Q: The target is a heavy metal-associated domain protein from Peptostreptococcaceae, and the binder is a nanobody.

Target sequence: MKRKLSIEGMKCSHCVGNLTDVLTEDIEGVEVLEVNLDGKYAIVDMDDSVDIDKVKALIEDLGFNLIGVE

Starting nanobody: QVQLVESGGGMVQPGGSLRLSCAASGFSIIFQDISWVRRAPGKGPEWVSTIRRHDGGTSYADSVKGRFTISRDNAKNTLYLQMNSLKPEDTALYYCATLRKRRDPEYNHWGQGTQVTVSS

Predicted complex (target, then binder):
Amino acid sequence: MKRKLSIEGMKCSHCVGNLTDVLTEDIEGVEVLEVNLDGKYAIVDMDDSVDIDKVKALIEDLGFNLIGVE
Amino acid sequence: QVQLVESGGGMVQPGGSLRLSCAASGFSIIFQDISWVRRAPGKGPEWVSTIRRHDGGTSYADSVKGRFTISRDNAKNTLYLQMNSLKPEDTALYYCATLRKRRDPEYNHWGQGTQVTVSS
């Protein structure tokens, strides 16, 4: 299922790489399709079994905030 | 939907060159590790080369080092494999594939493949 993650706190291109790495490597069932720094969002494909609270925790461990999931 | 489409295969003599293309849609290629993988007749898949997400770092199987070059054009969302000094042993169906995880050799999305035949 494609989801749009609205994310605050990403300030530079390194943040985009770190977010992509964490969502790719540290949780099963998430595929990063795009990260848009200026738009403050990521587009991902998530398996139905993925726990969104774990996704939120991973993002917050990087120092960002997950403020919306569409 | 994620889609990968390979092209550029054909017949070539030993010592010749070919350039393969892999056109991607449904995702931006800078966000995924993408590999070239080949299947020779009667054999299982053999990893050829990978380009890493973001920094574009490259890696190659020992059998192709110095002869093959992986690259990408982010504006065209397209991956390439430049193959030089081709040998009959390079005859195979060549695929591009997205890598599910760097530490897991499992591939996620595959193209249909493009045939490379090296013979005199």

How does the starting design sit on the target?

A: Every structure and binding effect described here is computed, not measured. Numbering is sequential along each chain and follows no antibody scheme.

CDR1 lies along a target strand. Its F27 rests on target L33, S28 makes a backbone-to-backbone hydrogen bond with that same residue, and Q32 hydrogen-bonds to target E31 and the backbone of V32. Binder F31 fits between strand and helix, against target V16, T20, V32, E34 and V35.

CDR2 faces the helix, where binder R53 forms salt bridges with target D21 and E25, and binder H54 meets target G17 and T20. In CDR3, K101 hydrogen-bonds to the target backbone at T24, E25 and I27, the backbone of R102 bonds to target E25, and N108 and H109 both bond to target E31.

Q: With that design as the template, what does S28W+F31L do?

A: It is strongly disfavored by the calculation. No reliable pose emerges, so only the old contacts offer clues. Leucine may be too small to replace the ring of binder F31 between helix and strand, or tryptophan may disturb the backbone pairing with target L33. The two effects cannot be separated.

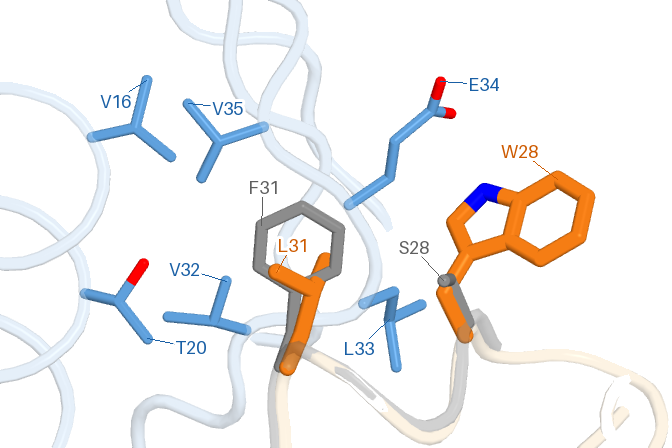
S28W+F31L is laid onto the template's pose near target V16, T20 and V32 to V35, with old side chains gray, new ones orange and target residues blue. Each close-up shows one of several predicted models, with close polar atoms joined by dashes; the discussion ignores those that don't recur across predictions.

Q: What about F31Y+P105D?

A: Predicted affinity decreases sharply, and the binder has no dependable placement. Tyrosine keeps the ring at binder position 31 but brings a hydroxyl into a valine-rich patch. P105 has no lasting target contact, though replacing it could loosen CDR3 and adds negative charge toward an acidic target.

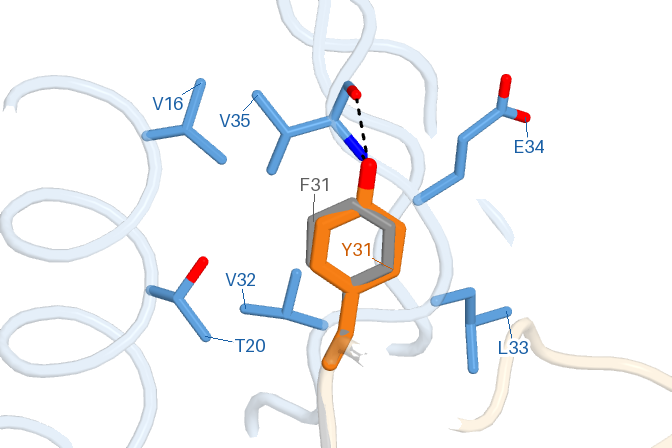
F31Y is shown with target V16, T20 and V32 to V35.

Q: How does R53K+K101N fare?

A: It is expected to hurt badly, and the complex cannot be modelled with confidence. Lysine retains the charge of binder R53 but lacks the broad guanidinium group suited to bridging target D21 and E25. Asparagine at 101 is neutral and probably too short for the target backbone that lysine reaches. Either edit could be responsible.

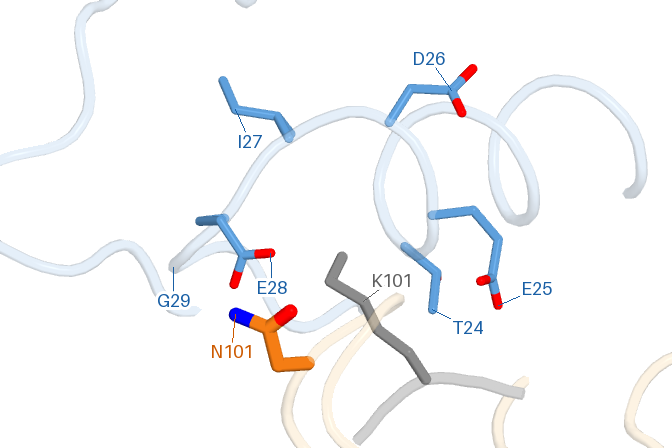
K101N is laid onto the template's pose beside target T24 to G29.

Q: And S28I alone?

A: Predicted affinity increases. The backbone hydrogen bond with target L33 survives, and isoleucine adds packing against target E34. Its branched hydrocarbon side chain plausibly covers the nonpolar stem of that glutamate, which serine is too small to do. This candidate becomes the template.

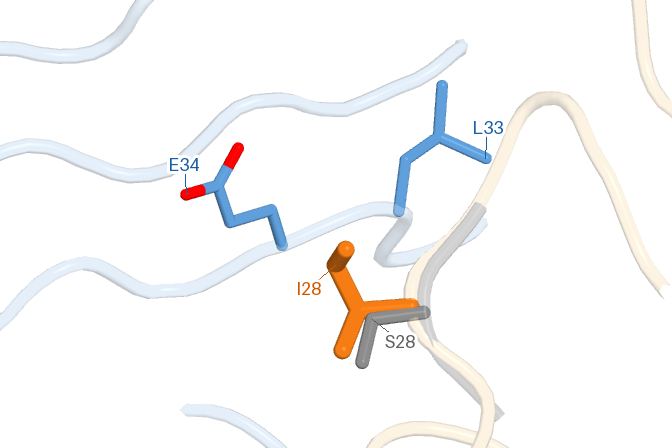
S28I is shown with target L33 and E34.

Q: What does G26M+F31I do to that template?

A: The calculation disfavors it heavily and finds no trustworthy pose. In the template, binder F31 lies against target V16, E34 and V35, and isoleucine may be a poor match for a site that holds a flat ring. Binder G26 only grazes target L33, but its backbone flexibility could matter to the shape of CDR1.

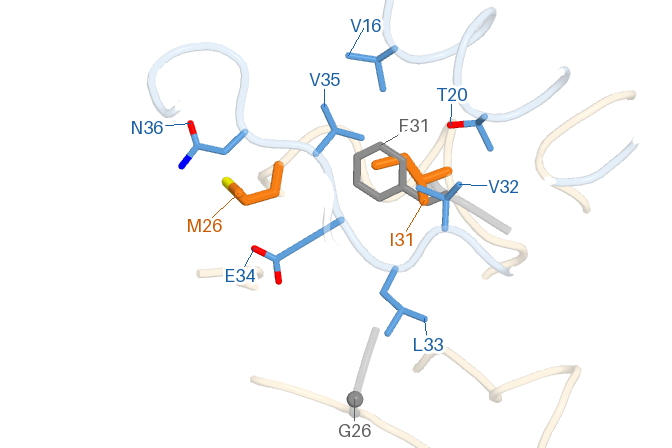
G26M+F31I is shown with target V16, T20 and V32 to N36.

Q: What happens with F27R+F31L?

A: Predicted affinity decreases greatly, again without a reliable pose. CDR1 loses two aromatic rings together. Arginine puts a charge where phenylalanine covers the hydrophobic target L33, while leucine offers less surface to target V16, E34 and V35. Both are plausible costs.

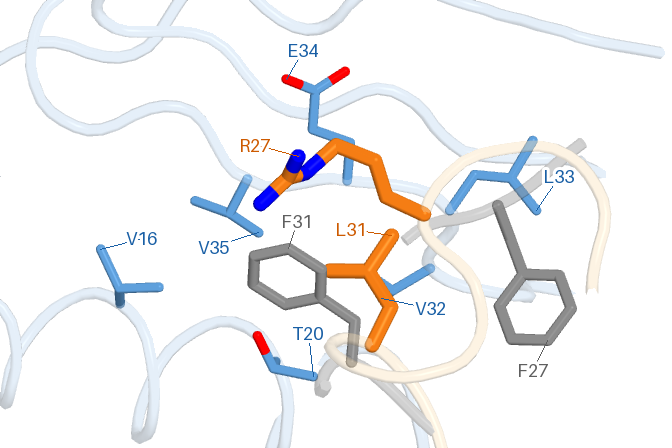
F27R+F31L is laid onto the template's pose near target V16, T20 and V32 to V35.

Q: How about R53S+R100N?

A: This pair is expected to hurt severely, and the binder's placement becomes uncertain. Serine cannot replace the salt bridges from binder R53 to target D21 and E25, and is unlikely to match its packing on D21 and T24. Binder R100 only brushes target T24, so R53S is the likelier cause, although both edits remove positive charge.

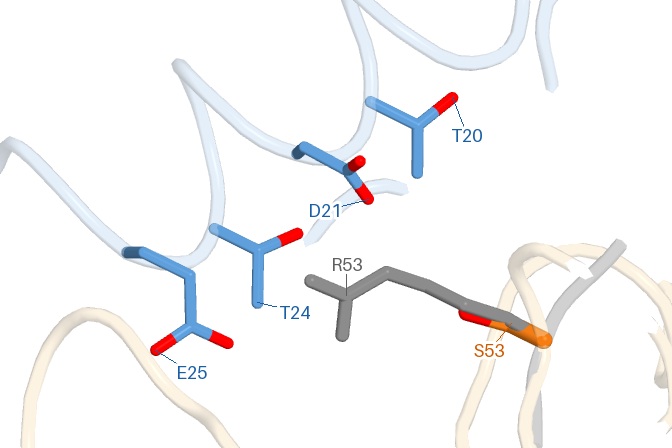
R53S is laid onto the template's pose beside target T20, D21, T24 and E25.

Q: What does R100K+D104S give?

A: It is favored by the calculation, though the contacts do not explain why. Binder position 100 skims target T24 as either arginine or lysine, and position 104 makes no consistent contact before or after. Removing an aspartate may ease repulsion from the acidic target, but neither edit is tested alone. Both join S28I in the template.

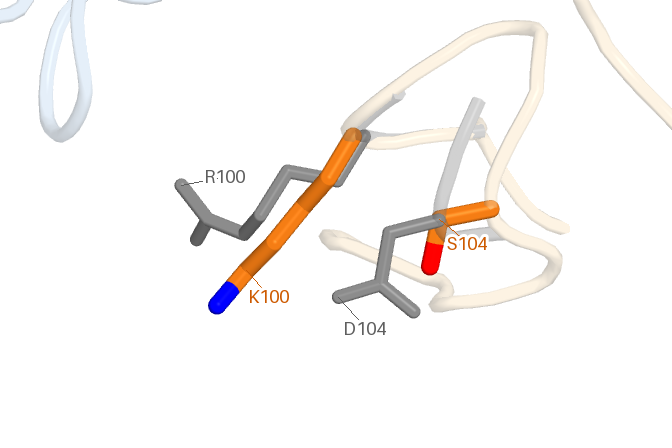
R100K+D104S is shown with no target residue close enough to draw.

Q: What about F27W?

A: Predicted affinity decreases steeply. Tryptophan still rests on target L33, and binder F31 even gains contact with target V32, so no lost contact accounts for the result. The larger ring may simply fit this part of CDR1 less well.

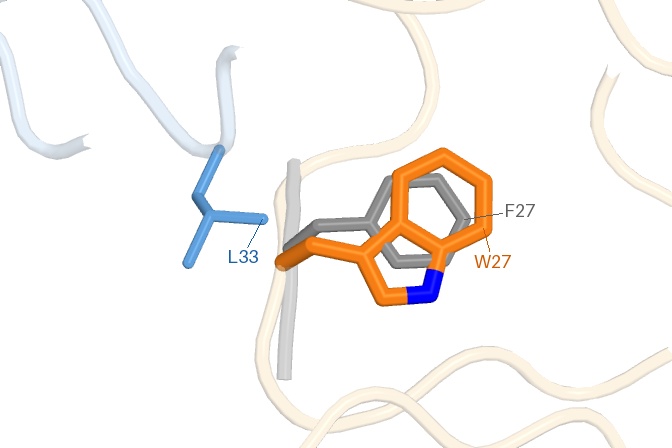
F27W is shown with target L33.

Q: And F27L+N108F?

A: This candidate is strongly disfavored by the calculation. Leucine keeps contact with target L33, while phenylalanine at 108 trades a hydrogen bond to target E31 for packing. Binder Q32 also loses its hold on E31, and K101 loses its bond to the backbone of target E25. A new salt bridge from binder R102 to target D21 does not make up the difference. Depriving the E31 carboxylate of polar partners may be costly, though F27L could contribute too.

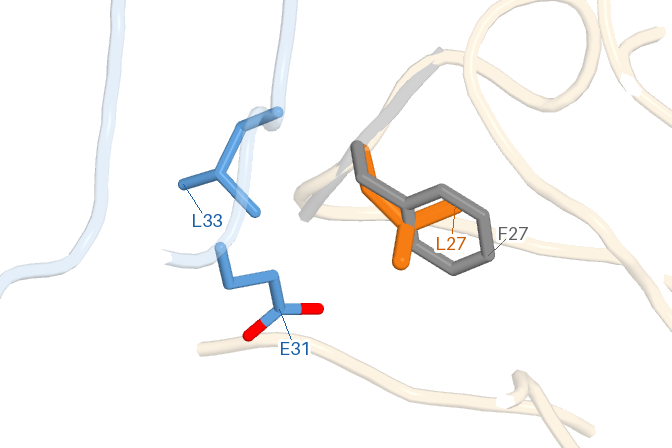
F27L is shown with target E31 and L33.

Q: How does F31Y+N108T compare with the template?

A: It is expected to hurt a great deal. Tyrosine stays in the same site, exchanging contact with target T20 for V32 and adding a hydrogen bond to the backbone of V35. Threonine at 108 gives up the bond to target E31 and hardly reaches it, while binder K101 loses its bond to the backbone of target I27. One new hydrogen bond is no guarantee of a better interface overall.

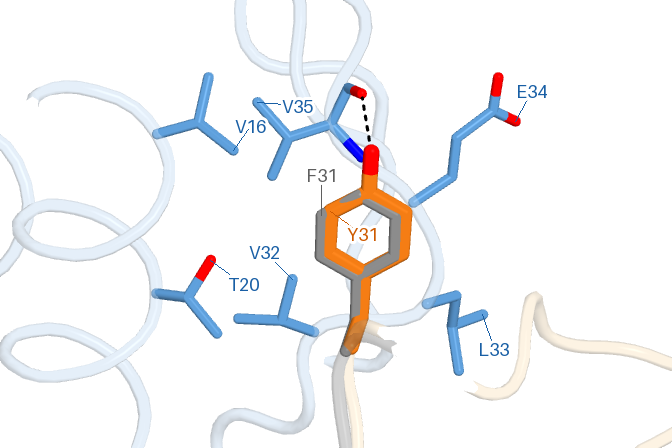
F31Y is shown among target V16, T20 and V32 to V35.

Q: What does H54F do?

A: Predicted affinity is essentially unchanged. Phenylalanine keeps the packing on target G17 and T20 and extends it to V16, but drops histidine's hydrogen bond to T20. The bond from binder N108 to target E31 also goes. Added nonpolar contact may roughly offset the polar losses, and the template keeps H54.

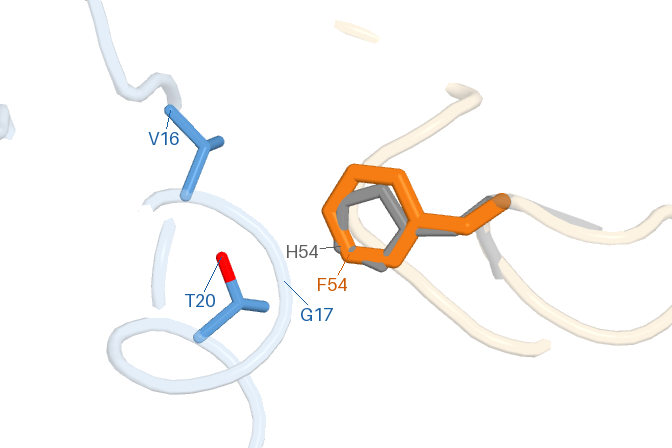
H54F is shown with target V16, G17 and T20.

Q: What about R103K+N108R?

A: The pair is expected to help. Binder position 103 remains at the fringe of target E25, while position 108 switches from hydrogen bonding with target E31 to packing against it. A long, positive side chain plausibly suits that glutamate, although no salt bridge appears and the gain cannot be assigned to one edit. Both enter the template.

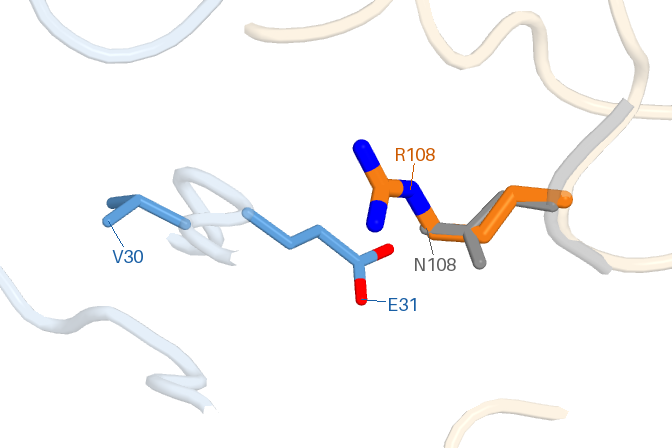
N108R is shown with target V30 and E31.

Q: How does G26I+F27L fare?

A: The calculation disfavors it by a wide margin. Isoleucine at 26 now lies on target L33, which glycine scarcely reaches, and residue 27 moves from L33 to target E34. Binder I28 loses both its backbone bond to L33 and its packing on E34, and binder F31 leaves target V16. CDR1 appears to slip out of register with the strand.

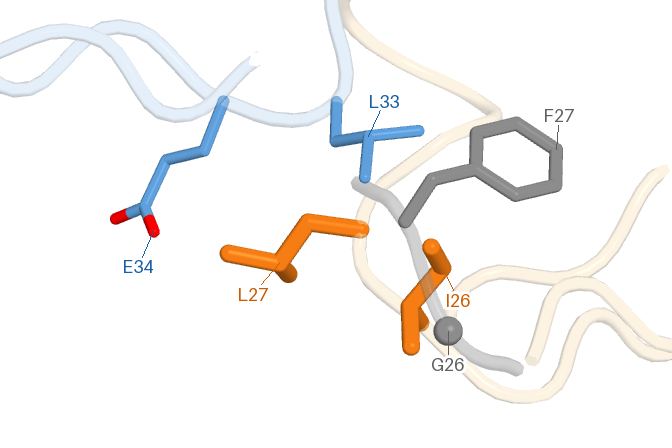
G26I+F27L is shown with target L33 and E34, with the old binder laid onto the new pose.

Q: And K100L?

A: Predicted affinity decreases. Leucine makes only glancing contact with target T24 and E25, much as lysine does with T24, and the clearer changes lie elsewhere. Binder K101 loses a salt bridge it makes with target E28 in the template. That loss, or the reduced positive charge, seems to outweigh two apparent benefits: binder R108 gains a salt bridge with target E31, and binder D33 no longer sits near the like-charged target E25. K100 stays.

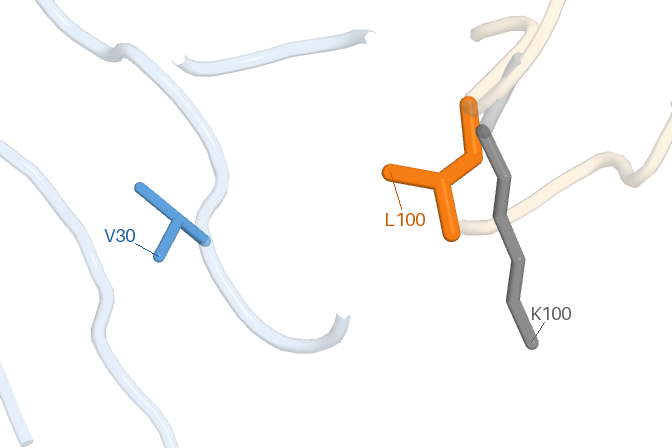
K100L is shown with target V30.

Q: What happens with K101N+H109I?

A: It is expected to hurt greatly, and no convincing pose is found. Binder K101 bonds to the backbone of target T24, E25 and I27 and pairs with E28. Exposed carbonyls at the end of a helix suit a lysine's positive tip, which asparagine lacks. Isoleucine, meanwhile, cannot reproduce the side-chain hydrogen bonding of binder H109 toward target E31. Two polar anchors are probably lost together.

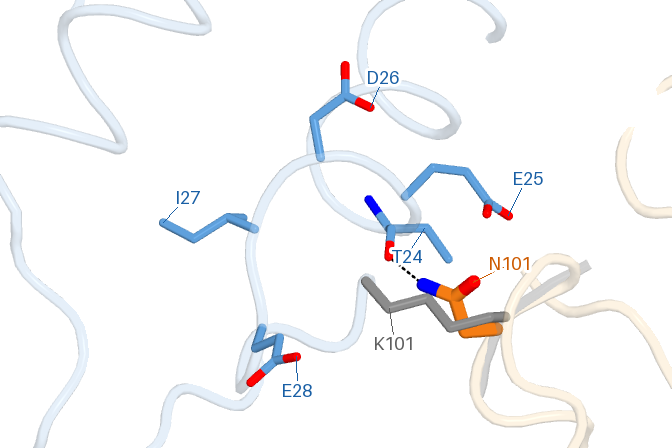
K101N is shown with target T24 to E28.

Q: What does Q32R do?

A: Predicted affinity decreases sharply. Arginine still lies against target E31 and forms a salt bridge with it, but glutamine's hydrogen bonds to E31 and the backbone of target V32 are gone. Binder K101 also loses its bond to the backbone of target I27. The length and geometry of the amide seem to matter more here than complementary charge.

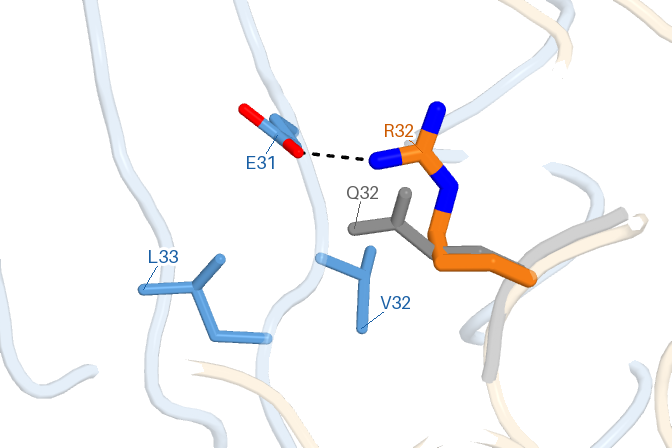
Q32R is shown with target E31, V32 and L33.

Q: And R108S?

A: It is strongly disfavored by the calculation. Arginine lies against target E31, whereas serine hardly reaches it. Because this edit stands alone, it shows that R108 matters in this template, probably through its reach, its charge or both.

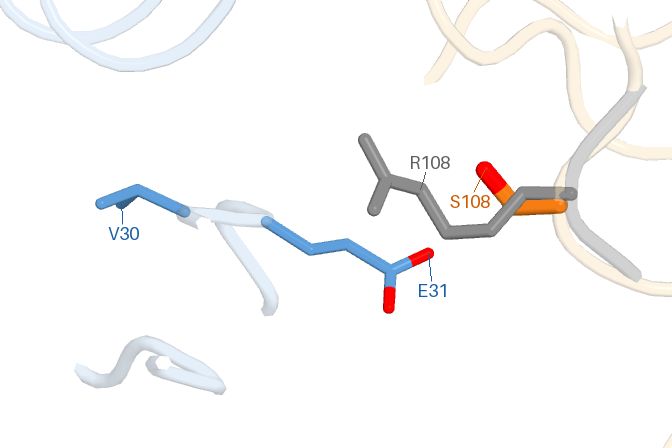
R108S is shown with target V30 and E31.

Q: Which design ranks highest overall?

A: It is the template carrying S28I+R100K+R103K+D104S+N108R. Its predicted affinity is far above that of the start, and its interface is modelled with confidence.

Final sequence: QVQLVESGGGMVQPGGSLRLSCAASGFIIIFQDISWVRRAPGKGPEWVSTIRRHDGGTSYADSVKGRFTISRDNAKNTLYLQMNSLKPEDTALYYCATLKKRKSPEYRHWGQGTQVTVSS

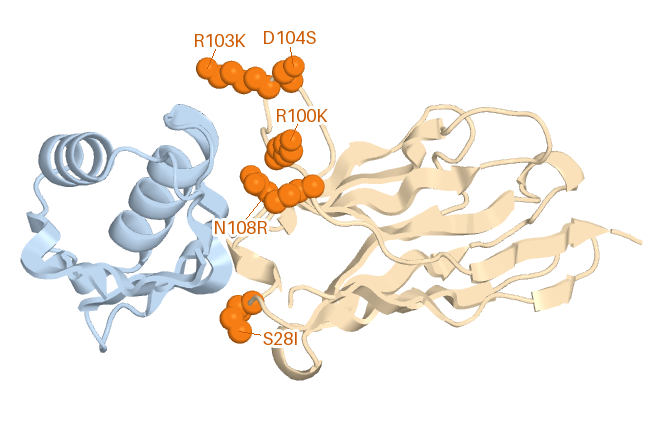
The whole final complex is shown with the target pale blue, the binder pale orange and the side chains that differ from the start as orange spheres.

Q: What does this target want from a binder?

A: Along the target strand, the predictions favor a closely fitted CDR1. That means F27 on target L33, I28 pairing with the L33 backbone while covering target E34, and F31 among target V16, V32 and V35. At target E31, they favor the hydrogen bonds of binder Q32 and H109, with a long, positive side chain at 108.

Around the acidic helix and the loop after it, they favor keeping binder R53 and K101, with lysine over leucine at 100. Position 54 accepts histidine or phenylalanine. The case for binder F31, R53, K101 and H109 rests on their contacts and on paired edits, so their individual weight is less certain.

The predictions argue against enlarging the ring at binder position 27, replacing F31, shortening the basic anchors, or trading the hydrogen bonds of Q32 for a salt bridge. Positive charge appears to suit this target where it leaves the existing fit and the bonds to the target's backbone intact.